# Refining an antibody Fv against an HPr phosphocarrier protein

The starting design is an antibody Fv, a heavy chain (HC) paired with a light chain (LC), set against a helical face of an HPr family phosphocarrier protein from Eubacteriales. All structures and binding outcomes here are model predictions, not measurements.

Target: MVSKEFTINNELGLHMRPASLLSQMAAKYQSNITVKYNGKDFNCKSVMLLMTALIKKGSEIELVCDGPDEAEALEALSAFIDSGMGD

Starting design: VH: EVQLVQSGAEVKKPGDSLKISCKGSGYTFTDYWIGWVRQKPGKGLEWMGIINPDTSETRYSPSSLGQVSISVDKSISTAYLQWSSLKASDTAMYYCARDTERHGGIYLYPIYGYWGQGTLVTVSS VL: QSVLTQPPSVSAAPGQKVTISCSGSNSNIVAFGASWYQQLPETAPKLLIYENSKRPSGIPDRFSGSKSGTSATLGITGLQTGDEADYYCGTWDVKLDAQVFGTGTKVTVL

Co-folded model of the target and the binder:
Amino acid sequence: MVSKEFTINNELGLHMRPASLLSQMAAKYQSNITVKYNGKDFNCKSVMLLMTALIKKGSEIELVCDGPDEAEALEALSAFIDSGMGD
Amino acid sequence: EVQLVQSGAEVKKPGDSLKISCKGSGYTFTDYWIGWVRQKPGKGLEWMGIINPDTSETRYSPSSLGQVSISVDKSISTAYLQWSSLKASDTAMYYCARDTERHGGIYLYPIYGYWGQGTLVTVSS
Amino acid sequence: QSVLTQPPSVSAAPGQKVTISCSGSNSNIVAFGASWYQQLPETAPKLLIYENSKRPSGIPDRFSGSKSGTSATLGITGLQTGDEADYYCGTWDVKLDAQVFGTGTKVTVL
């Protein structure tokens, strides 16, 4: 199990497009992938659940990857988040 | 068998309009995104854009945005690349290519498993 | 500057191994991995490798791929004269919101 923390800098937060891309990328990995925010866990592979988190600009999240490809998943998803998630 | 068959070579002058085609067969046309890739003489591959044939949602490379139009006619399983006013710098081989994976509307980056034979466009005075 | 940089050419004798590098960044190779395309003389590109290391049906296992950090690598073992072609890496770039292709590498069989 590996994890990393992020501050979300997108002006609209984790809105539909970045949430959709993040979930589609996460779905390529066998690992369980969880976004932790405000004491709650959200399945990163579900765009619908990610949208319910209401993650806004300035939000702090933790991305947790747990499974056989956890390191690869964390590396790729971290690069996507750090690169601005298409915004 | 999946095939993408493109329209024939074109010889044009600067300022001419042009519409080239890419007909897909052997699969459900609306299930897969179609991209366009150009290759100028002696140069590498350059992605131009992509279209969802089901919804007509399009995305263009920064260099192609406002320069060309990508469209489809799904009734005849055909994608198009169109210029309103050709330039000499548009001289290139143009390929259409189909994404390998079926996509239901939310776009993930394409992996081009199927390619047309190419359409050579020559623009000269 | 090209987003994905490859060596302009590589060469080796028949039966030897060549490797081709593709240098990218966090916004492309790290996030999305790489695909590799072969373009034989006067032909359309053909997909050789996708998702870093996966081969489509019909691609022999002497073609291999890997990713390490910001770079991807294509390996060709058992080099044959029919492998003389241009090879391109490809990936998505988050910042450009676009597909990008590498600068291309010409493989010559000596």

Numbering is sequential along each chain, and residues without an HC or LC label belong to the target. CDR-L1 lies across Met25, Glu75, Ala79 and Phe80, while CDR-L3 reaches Phe80, Ser83 and Met85. CDR-H3 rests on Ser20 and Gln24. Salt bridges join HC Glu101 and LC Glu51 to Lys28, and LC Asp97 to Arg17, which also has the like-charged HC Arg59 nearby. Each round modifies the parent, the best design so far.

## Round 1

LC Ala31Gly and LC Phe32Ile alter neighbours in CDR-L1: the alanine sits against Ala79 and Phe80, the phenylalanine against Met25 and Phe80. The variant scores far below the parent. The model cannot place it confidently, perhaps because both replacements remove nonpolar surface from a hydrophobic patch.

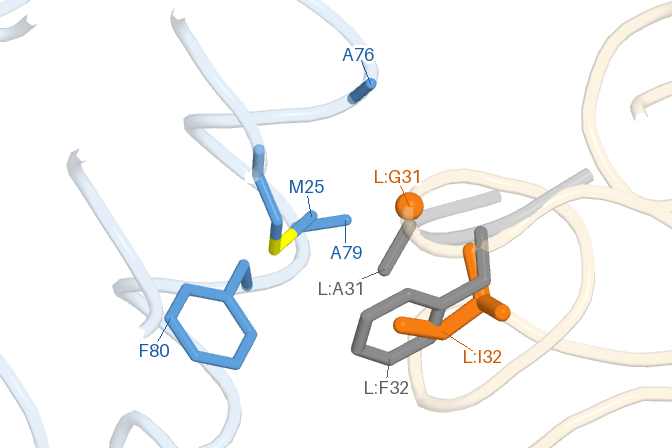
LC Ala31Gly and LC Phe32Ile near Met25, Ala79 and Phe80, with old side chains gray, new ones orange and target residues blue. Dashes in these pictures mark polar contacts in a single prediction; only those that persist from model to model count as bonds in the text.

## Round 2

The replacements are HC Tyr107Met, HC Leu108Met and LC Asn26Leu. The tyrosine grazes Leu21 and Gln24, the leucine lies against Gln24 and hydrogen-bonds to it through its backbone, and the asparagine touches Ala79. Predicted affinity is much lower. With no reliable pose, the cause stays unresolved.

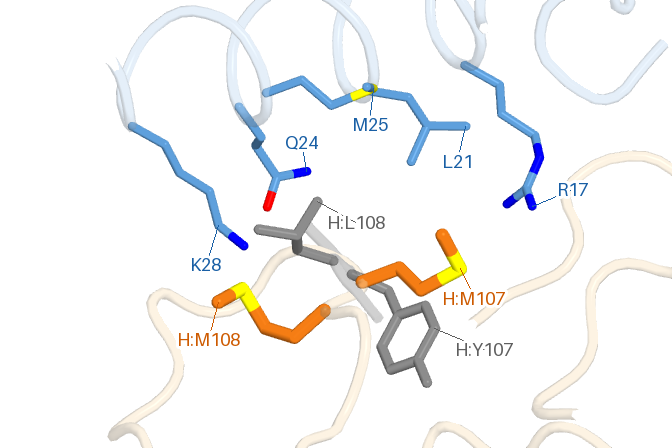
HC Tyr107Met and HC Leu108Met near Leu21, Gln24 and Met25.

## Round 3

LC Ser27Thr and LC Val30Leu enlarge a serine that brushes Ser83 and a valine resting on Glu75 and Ala79. The variant is predicted to bind more weakly. The new side chains keep those partners, but LC Asn26 and LC Ala31 leave Ala79, and LC Val94 leaves Met85. The extra bulk may hold the loop off the helix.

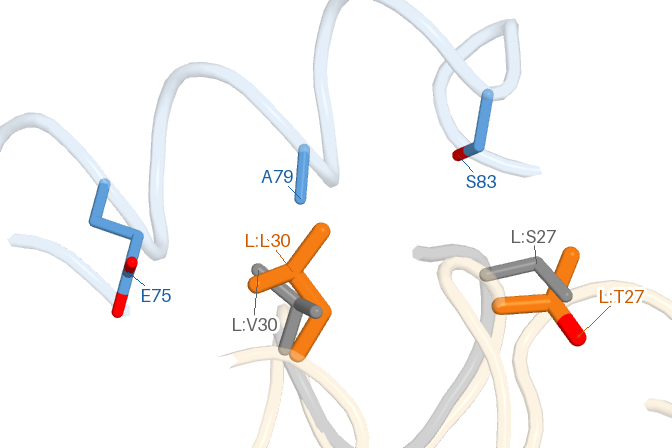
LC Val30Leu and LC Ser27Thr beside Glu75, Ala79 and Ser83.

## Round 4

HC Ile111Val and LC Trp92Tyr change residues with no steady hold on the target. The modelled interface improves, and this design becomes the parent. LC Tyr92 only skims Arg17 and HC Val111 makes no lasting contact, while LC Ala31 loses Ala79 and LC Val94 loses Met85. These contacts do not explain the gain.

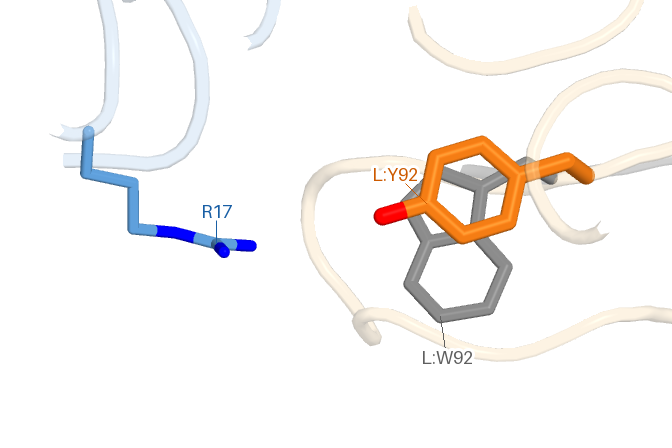
LC Trp92Tyr near Arg17.

## Round 5

HC Asp99Leu replaces a residue without steady target contact, and LC Asp97Lys reverses the charge of Arg17's salt-bridge partner. The variant scores above the parent, so both replacements are carried forward. HC Leu99 stays off the target, LC Lys97 lightly touches Gly86 and Asp87, and LC Glu51 loses its bridge to Lys28. Lysine may suit the target's acidic C-terminus, but an indirect effect of the leucine on CDR-H3 is also possible.

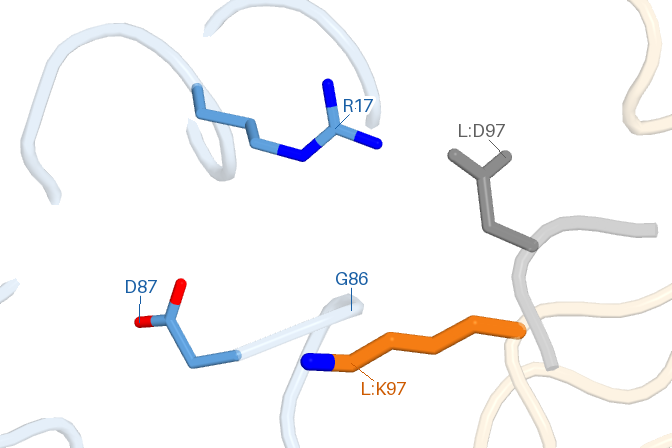
LC Asp97Lys with Arg17, Gly86 and Asp87.

## Round 6

This round combines HC Ile106Val, HC Leu108Ile and LC Phe32Tyr. In the parent, the isoleucine has no steady contact, the leucine meets Leu21, and the phenylalanine covers Met25 and Phe80. By the model, the variant is far less likely to bind. Its placement is uncertain, though burying a hydroxyl in a nonpolar patch could be costly.

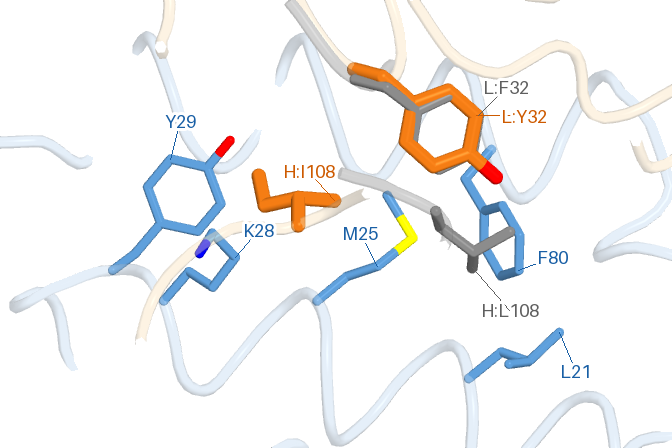
LC Phe32Tyr and HC Leu108Ile, overlaid on the parent's pose, near Leu21, Met25 and Phe80.

## Round 7

LC Val30Tyr puts a ring where valine meets Glu75 and Ala79, and LC Glu51Gln neutralizes a residue at the fringe of Lys28. The modelled interface deteriorates sharply, and no dependable pose emerges. As in round 3, a larger side chain at LC position 30 may crowd the helix.

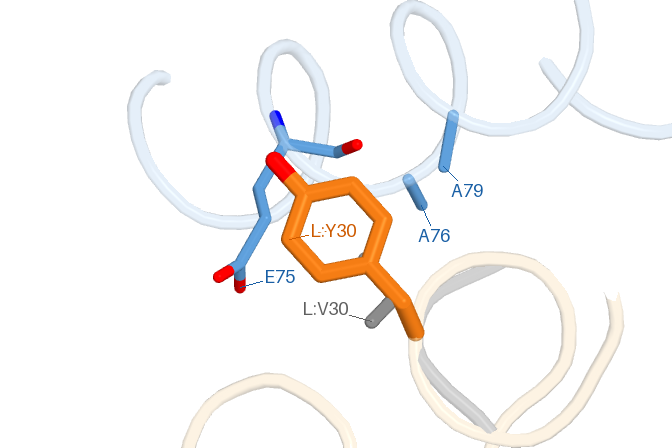
LC Val30Tyr, overlaid on the parent's pose, beside Glu75, Ala76 and Ala79.

## Round 8

HC Tyr109Ile removes a ring lying on Met25 and Lys28, and LC Ala31Gly removes a methyl group touching Phe80. The result scores far below the parent and has no confident placement. Lost packing at either site could be responsible, as could the flexibility of glycine.

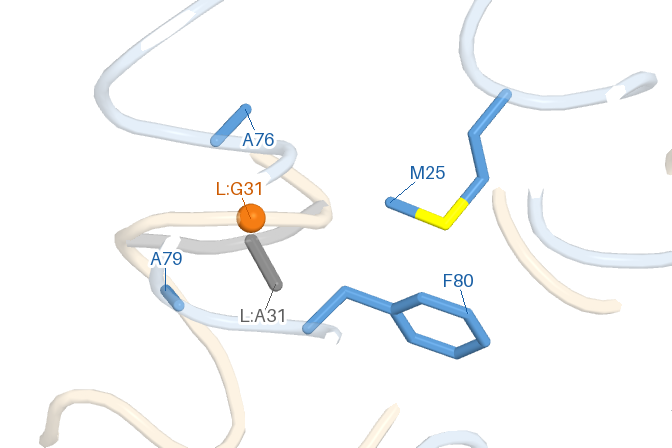
LC Ala31Gly, overlaid on the parent's pose, near Met25, Ala79 and Phe80.

## Round 9

LC Phe32Leu and LC Val94Tyr both change residues that contact Phe80, the phenylalanine also touching Met25. Predicted binding is much weaker. The model settles on no pose, but shrinking one side chain and enlarging the other plausibly spoils the fit around Phe80.

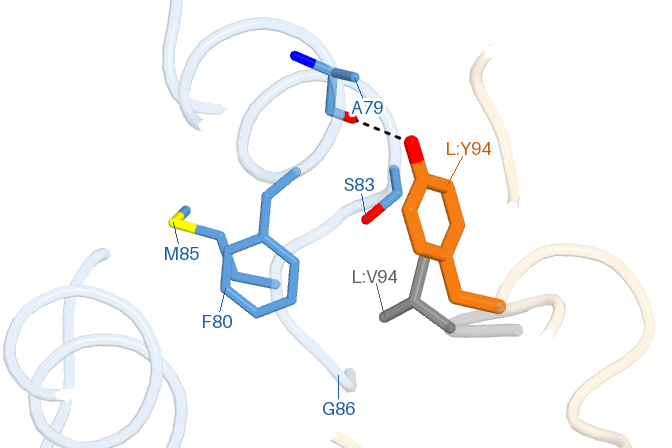
LC Val94Tyr near Phe80, Ser83 and Met85.

## Round 10

HC Gly104Asn and HC Tyr107Glu change residues that graze Gln24 and Arg17, respectively, while LC Asn26Leu changes one resting on Ala79. Predicted affinity is higher, and all three pass into the new parent. Neither new HC residue holds the target steadily, whereas LC Leu26 lies on Ala79. Leucine may match alanine's methyl group better than an amide does, but it also appeared in round 2 and cannot take sole credit.

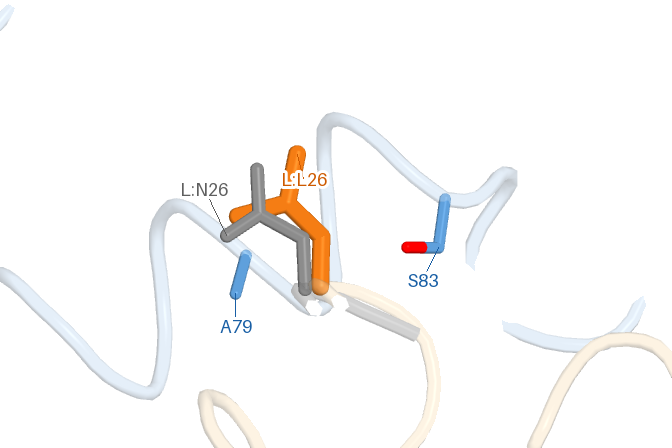
LC Asn26Leu beside Ala79 and Ser83.

## Round 11

HC Ile106Tyr enlarges a residue just reaching Gln24, and LC Ala31Arg places a long, charged side chain where alanine meets Phe80. The model finds this variant far less likely to bind and gives it no reliable pose. Arginine probably fits poorly in so close and nonpolar a spot.

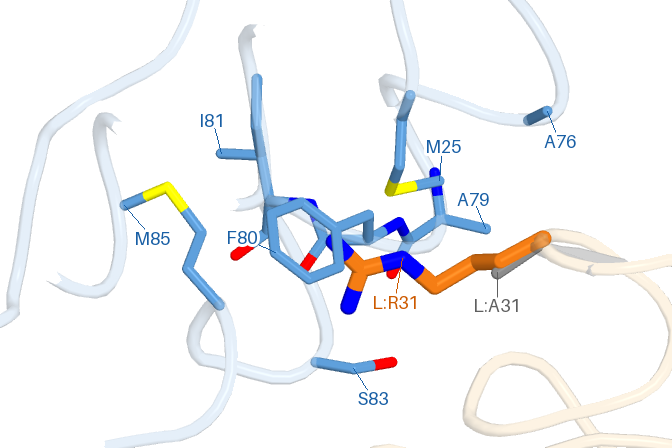
LC Ala31Arg, overlaid on the parent's pose, among Met25, Ala79 and Phe80.

## Round 12

HC Leu108Met alters the contact with Leu21 and Met25, and LC Val30Trp the contact with Glu75 and Ala79. The pair scores far below the parent. No pose is trustworthy, although the outcome again suggests limited room at LC position 30.

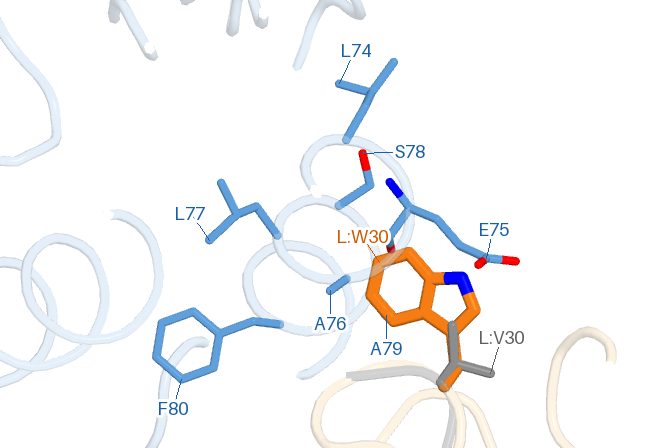
LC Val30Trp, overlaid on the parent's pose, near Glu75, Ala76 and Ala79.

## Round 13

HC Leu108Phe and LC Phe32Met change residues sharing Met25; the leucine also touches Leu21, and the phenylalanine Phe80. The variant is predicted to bind much more weakly. HC Phe108 adds Gln24 and CDR-L3 gains contacts near the target's C-terminus, but LC Met32 misses Phe80 and LC Ser27 loses its backbone hydrogen bond to Ser83. The added contacts apparently fail to offset these losses.

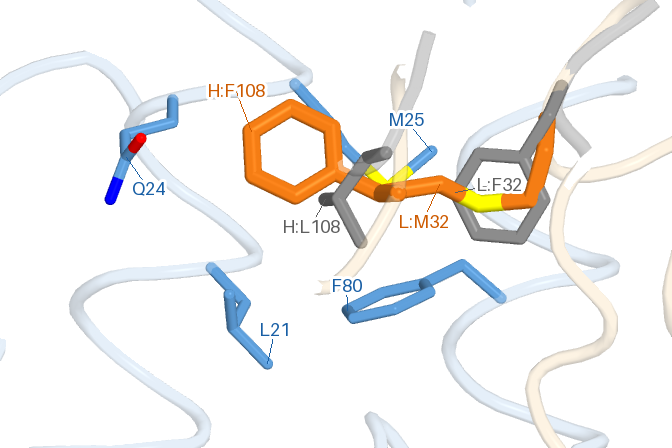
HC Leu108Phe and LC Phe32Met with Leu21, Gln24, Met25 and Phe80.

## Round 14

HC Tyr109His shrinks the ring on Met25 and Lys28, and LC Lys95Thr shortens a side chain lying along Ser83. Predicted affinity falls steeply. HC His109 keeps only Lys28, and LC Thr95 scarcely reaches Ser83. LC Lys97 now meets Arg17, while LC Ser27 loses its hydrogen bond and LC Phe32 leaves Phe80. The shorter side chains seem unable to hold the original fit.

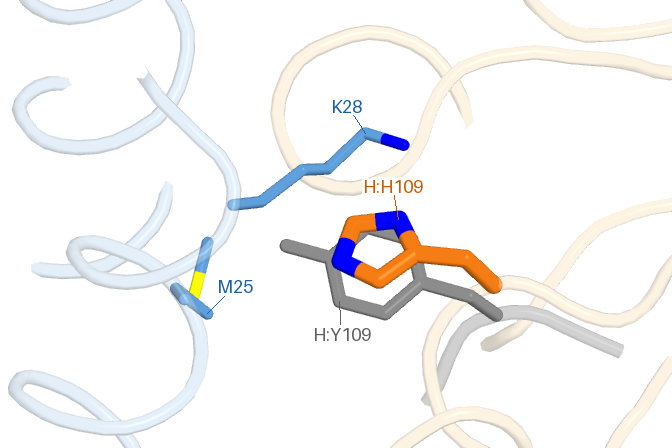
HC Tyr109His beside Met25 and Lys28.

## Round 15

LC Ala31Phe enlarges the residue touching Phe80, and LC Lys97Asp restores aspartate where lysine brushes Gly86 and Asp87. The modelled interface deteriorates greatly. LC Phe31 reaches Met25, Ala79, Phe80 and Ser83, and the Arg17 salt bridge returns, but the pose shifts. HC Tyr109 leaves Met25, LC Leu26 leaves Ala79, and LC Ser27 loses its hydrogen bond. The ring may act as a wedge, displacing its neighbours.

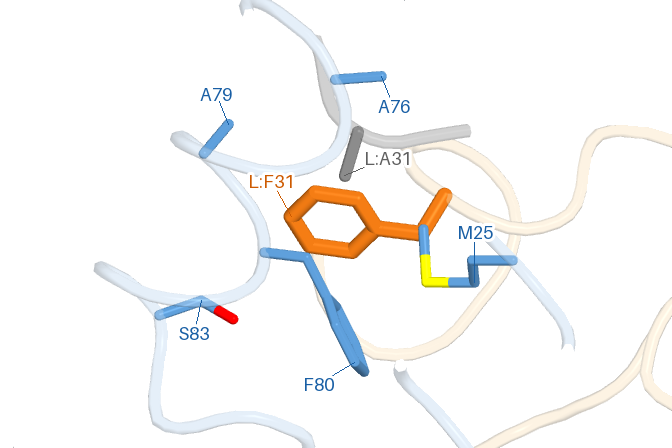
LC Ala31Phe among Met25, Ala79, Phe80 and Ser83.

## Round 16

HC Leu108Val shortens the residue on Leu21 and Met25, while LC Lys97Asp changes the one skimming Gly86 and Asp87. The variant scores about level with the parent, which is retained. HC Val108 only grazes Leu21 and Gln24, LC Phe32 leaves Phe80, and LC Ser27 loses its hydrogen bond. LC Asp97's bridge to Arg17 and a new LC Val94 contact with Gly86 may compensate.

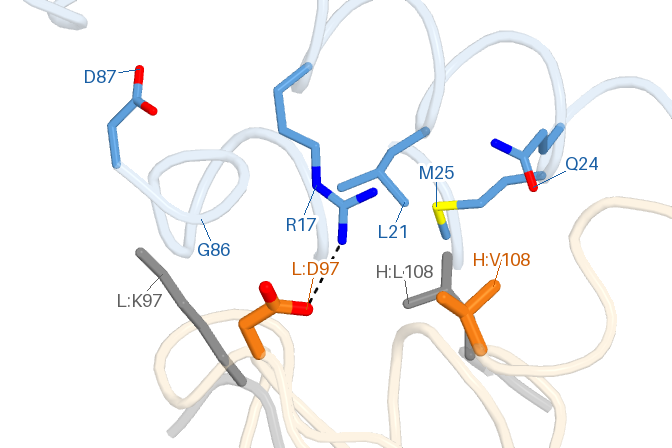
HC Leu108Val and LC Lys97Asp with Arg17, Leu21, Met25 and Asp87.

## Round 17

HC His103Phe, HC Ile106Arg and LC Lys97Asp come together. The histidine has no steady contact, the isoleucine brushes Gln24, and the lysine brushes Gly86 and Asp87. Predicted affinity is lower. HC Phe103 stays off the target, and HC Arg106 approaches the like-charged Lys28. Salt bridges form from LC Asp97 to Arg17 and LC Lys67 to Glu75, but seemingly cannot offset LC Phe32 leaving Phe80 and LC Ser27 and LC Lys95 losing their hold on Ser83.

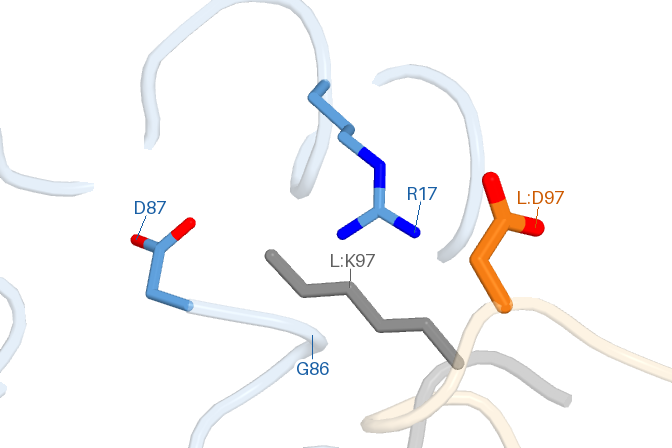
LC Lys97Asp with Arg17, Gly86 and Asp87.

## Round 18

HC Tyr109Thr and LC Phe32Gly remove the rings that link Met25 to Lys28 and Phe80, respectively, and LC Ser27Phe replaces the serine whose backbone bonds to Ser83. The variant scores far below the parent. LC Phe27 lies against Ser83, but HC Thr109 hardly reaches Lys28 and LC Gly32 has no steady partner. Neighbouring CDR-L1 residues also release Ala79 and Phe80, suggesting that the hydrophobic centre has come apart.

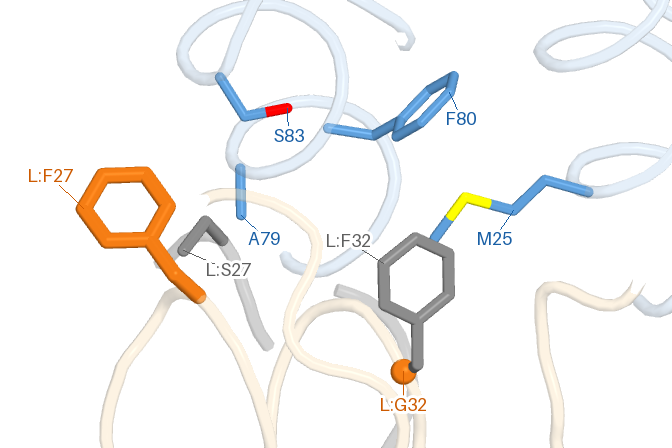
LC Ser27Phe and LC Phe32Gly near Met25, Ala79, Phe80 and Ser83.

## The final design

The best design comes from round 10. It carries HC Asp99Leu, HC Gly104Asn, HC Tyr107Glu, HC Ile111Val, LC Asn26Leu, LC Trp92Tyr and LC Asp97Lys. It is predicted to bind far more tightly than the start, with a confidently modelled interface.

Final design: VH: EVQLVQSGAEVKKPGDSLKISCKGSGYTFTDYWIGWVRQKPGKGLEWMGIINPDTSETRYSPSSLGQVSISVDKSISTAYLQWSSLKASDTAMYYCARLTERHNGIELYPVYGYWGQGTLVTVSS VL: QSVLTQPPSVSAAPGQKVTISCSGSLSNIVAFGASWYQQLPETAPKLLIYENSKRPSGIPDRFSGSKSGTSATLGITGLQTGDEADYYCGTYDVKLKAQVFGTGTKVTVL

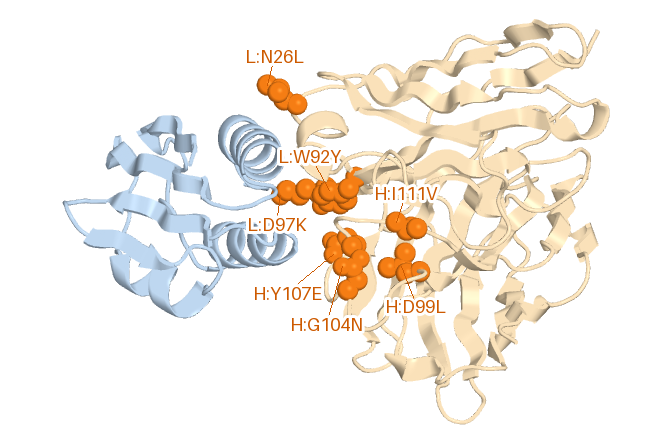
The final complex, with the target pale blue, the binder pale orange and side chains differing from the start as orange spheres.

## What this target wants

The predictions favor close nonpolar packing across Leu21, Met25, Ala79 and Phe80, although every replacement came with others, so individual preferences remain inferences. Aromatic rings at LC Phe32 and HC Tyr109 cover Met25 and extend to Phe80 and Lys28, respectively. Small nonpolar side chains suit LC Val30 against Glu75 and Ala79, and LC Ala31 and LC Val94 against Phe80.

At the edges, LC Leu26 covers Ala79 and HC Leu108 covers Leu21 and Met25, with valine tolerated at the latter position in one combination. Ser83 takes a backbone hydrogen bond from LC Ser27 and packing from the long LC Lys95. The Arg17 salt bridge appears optional.

The predictions argue against enlarging LC Val30, making LC Ala31 either larger or smaller, and replacing LC Phe32 or HC Tyr109, even with similar residues. They also disfavor gaining peripheral contacts at the expense of the fit around Met25 and Phe80.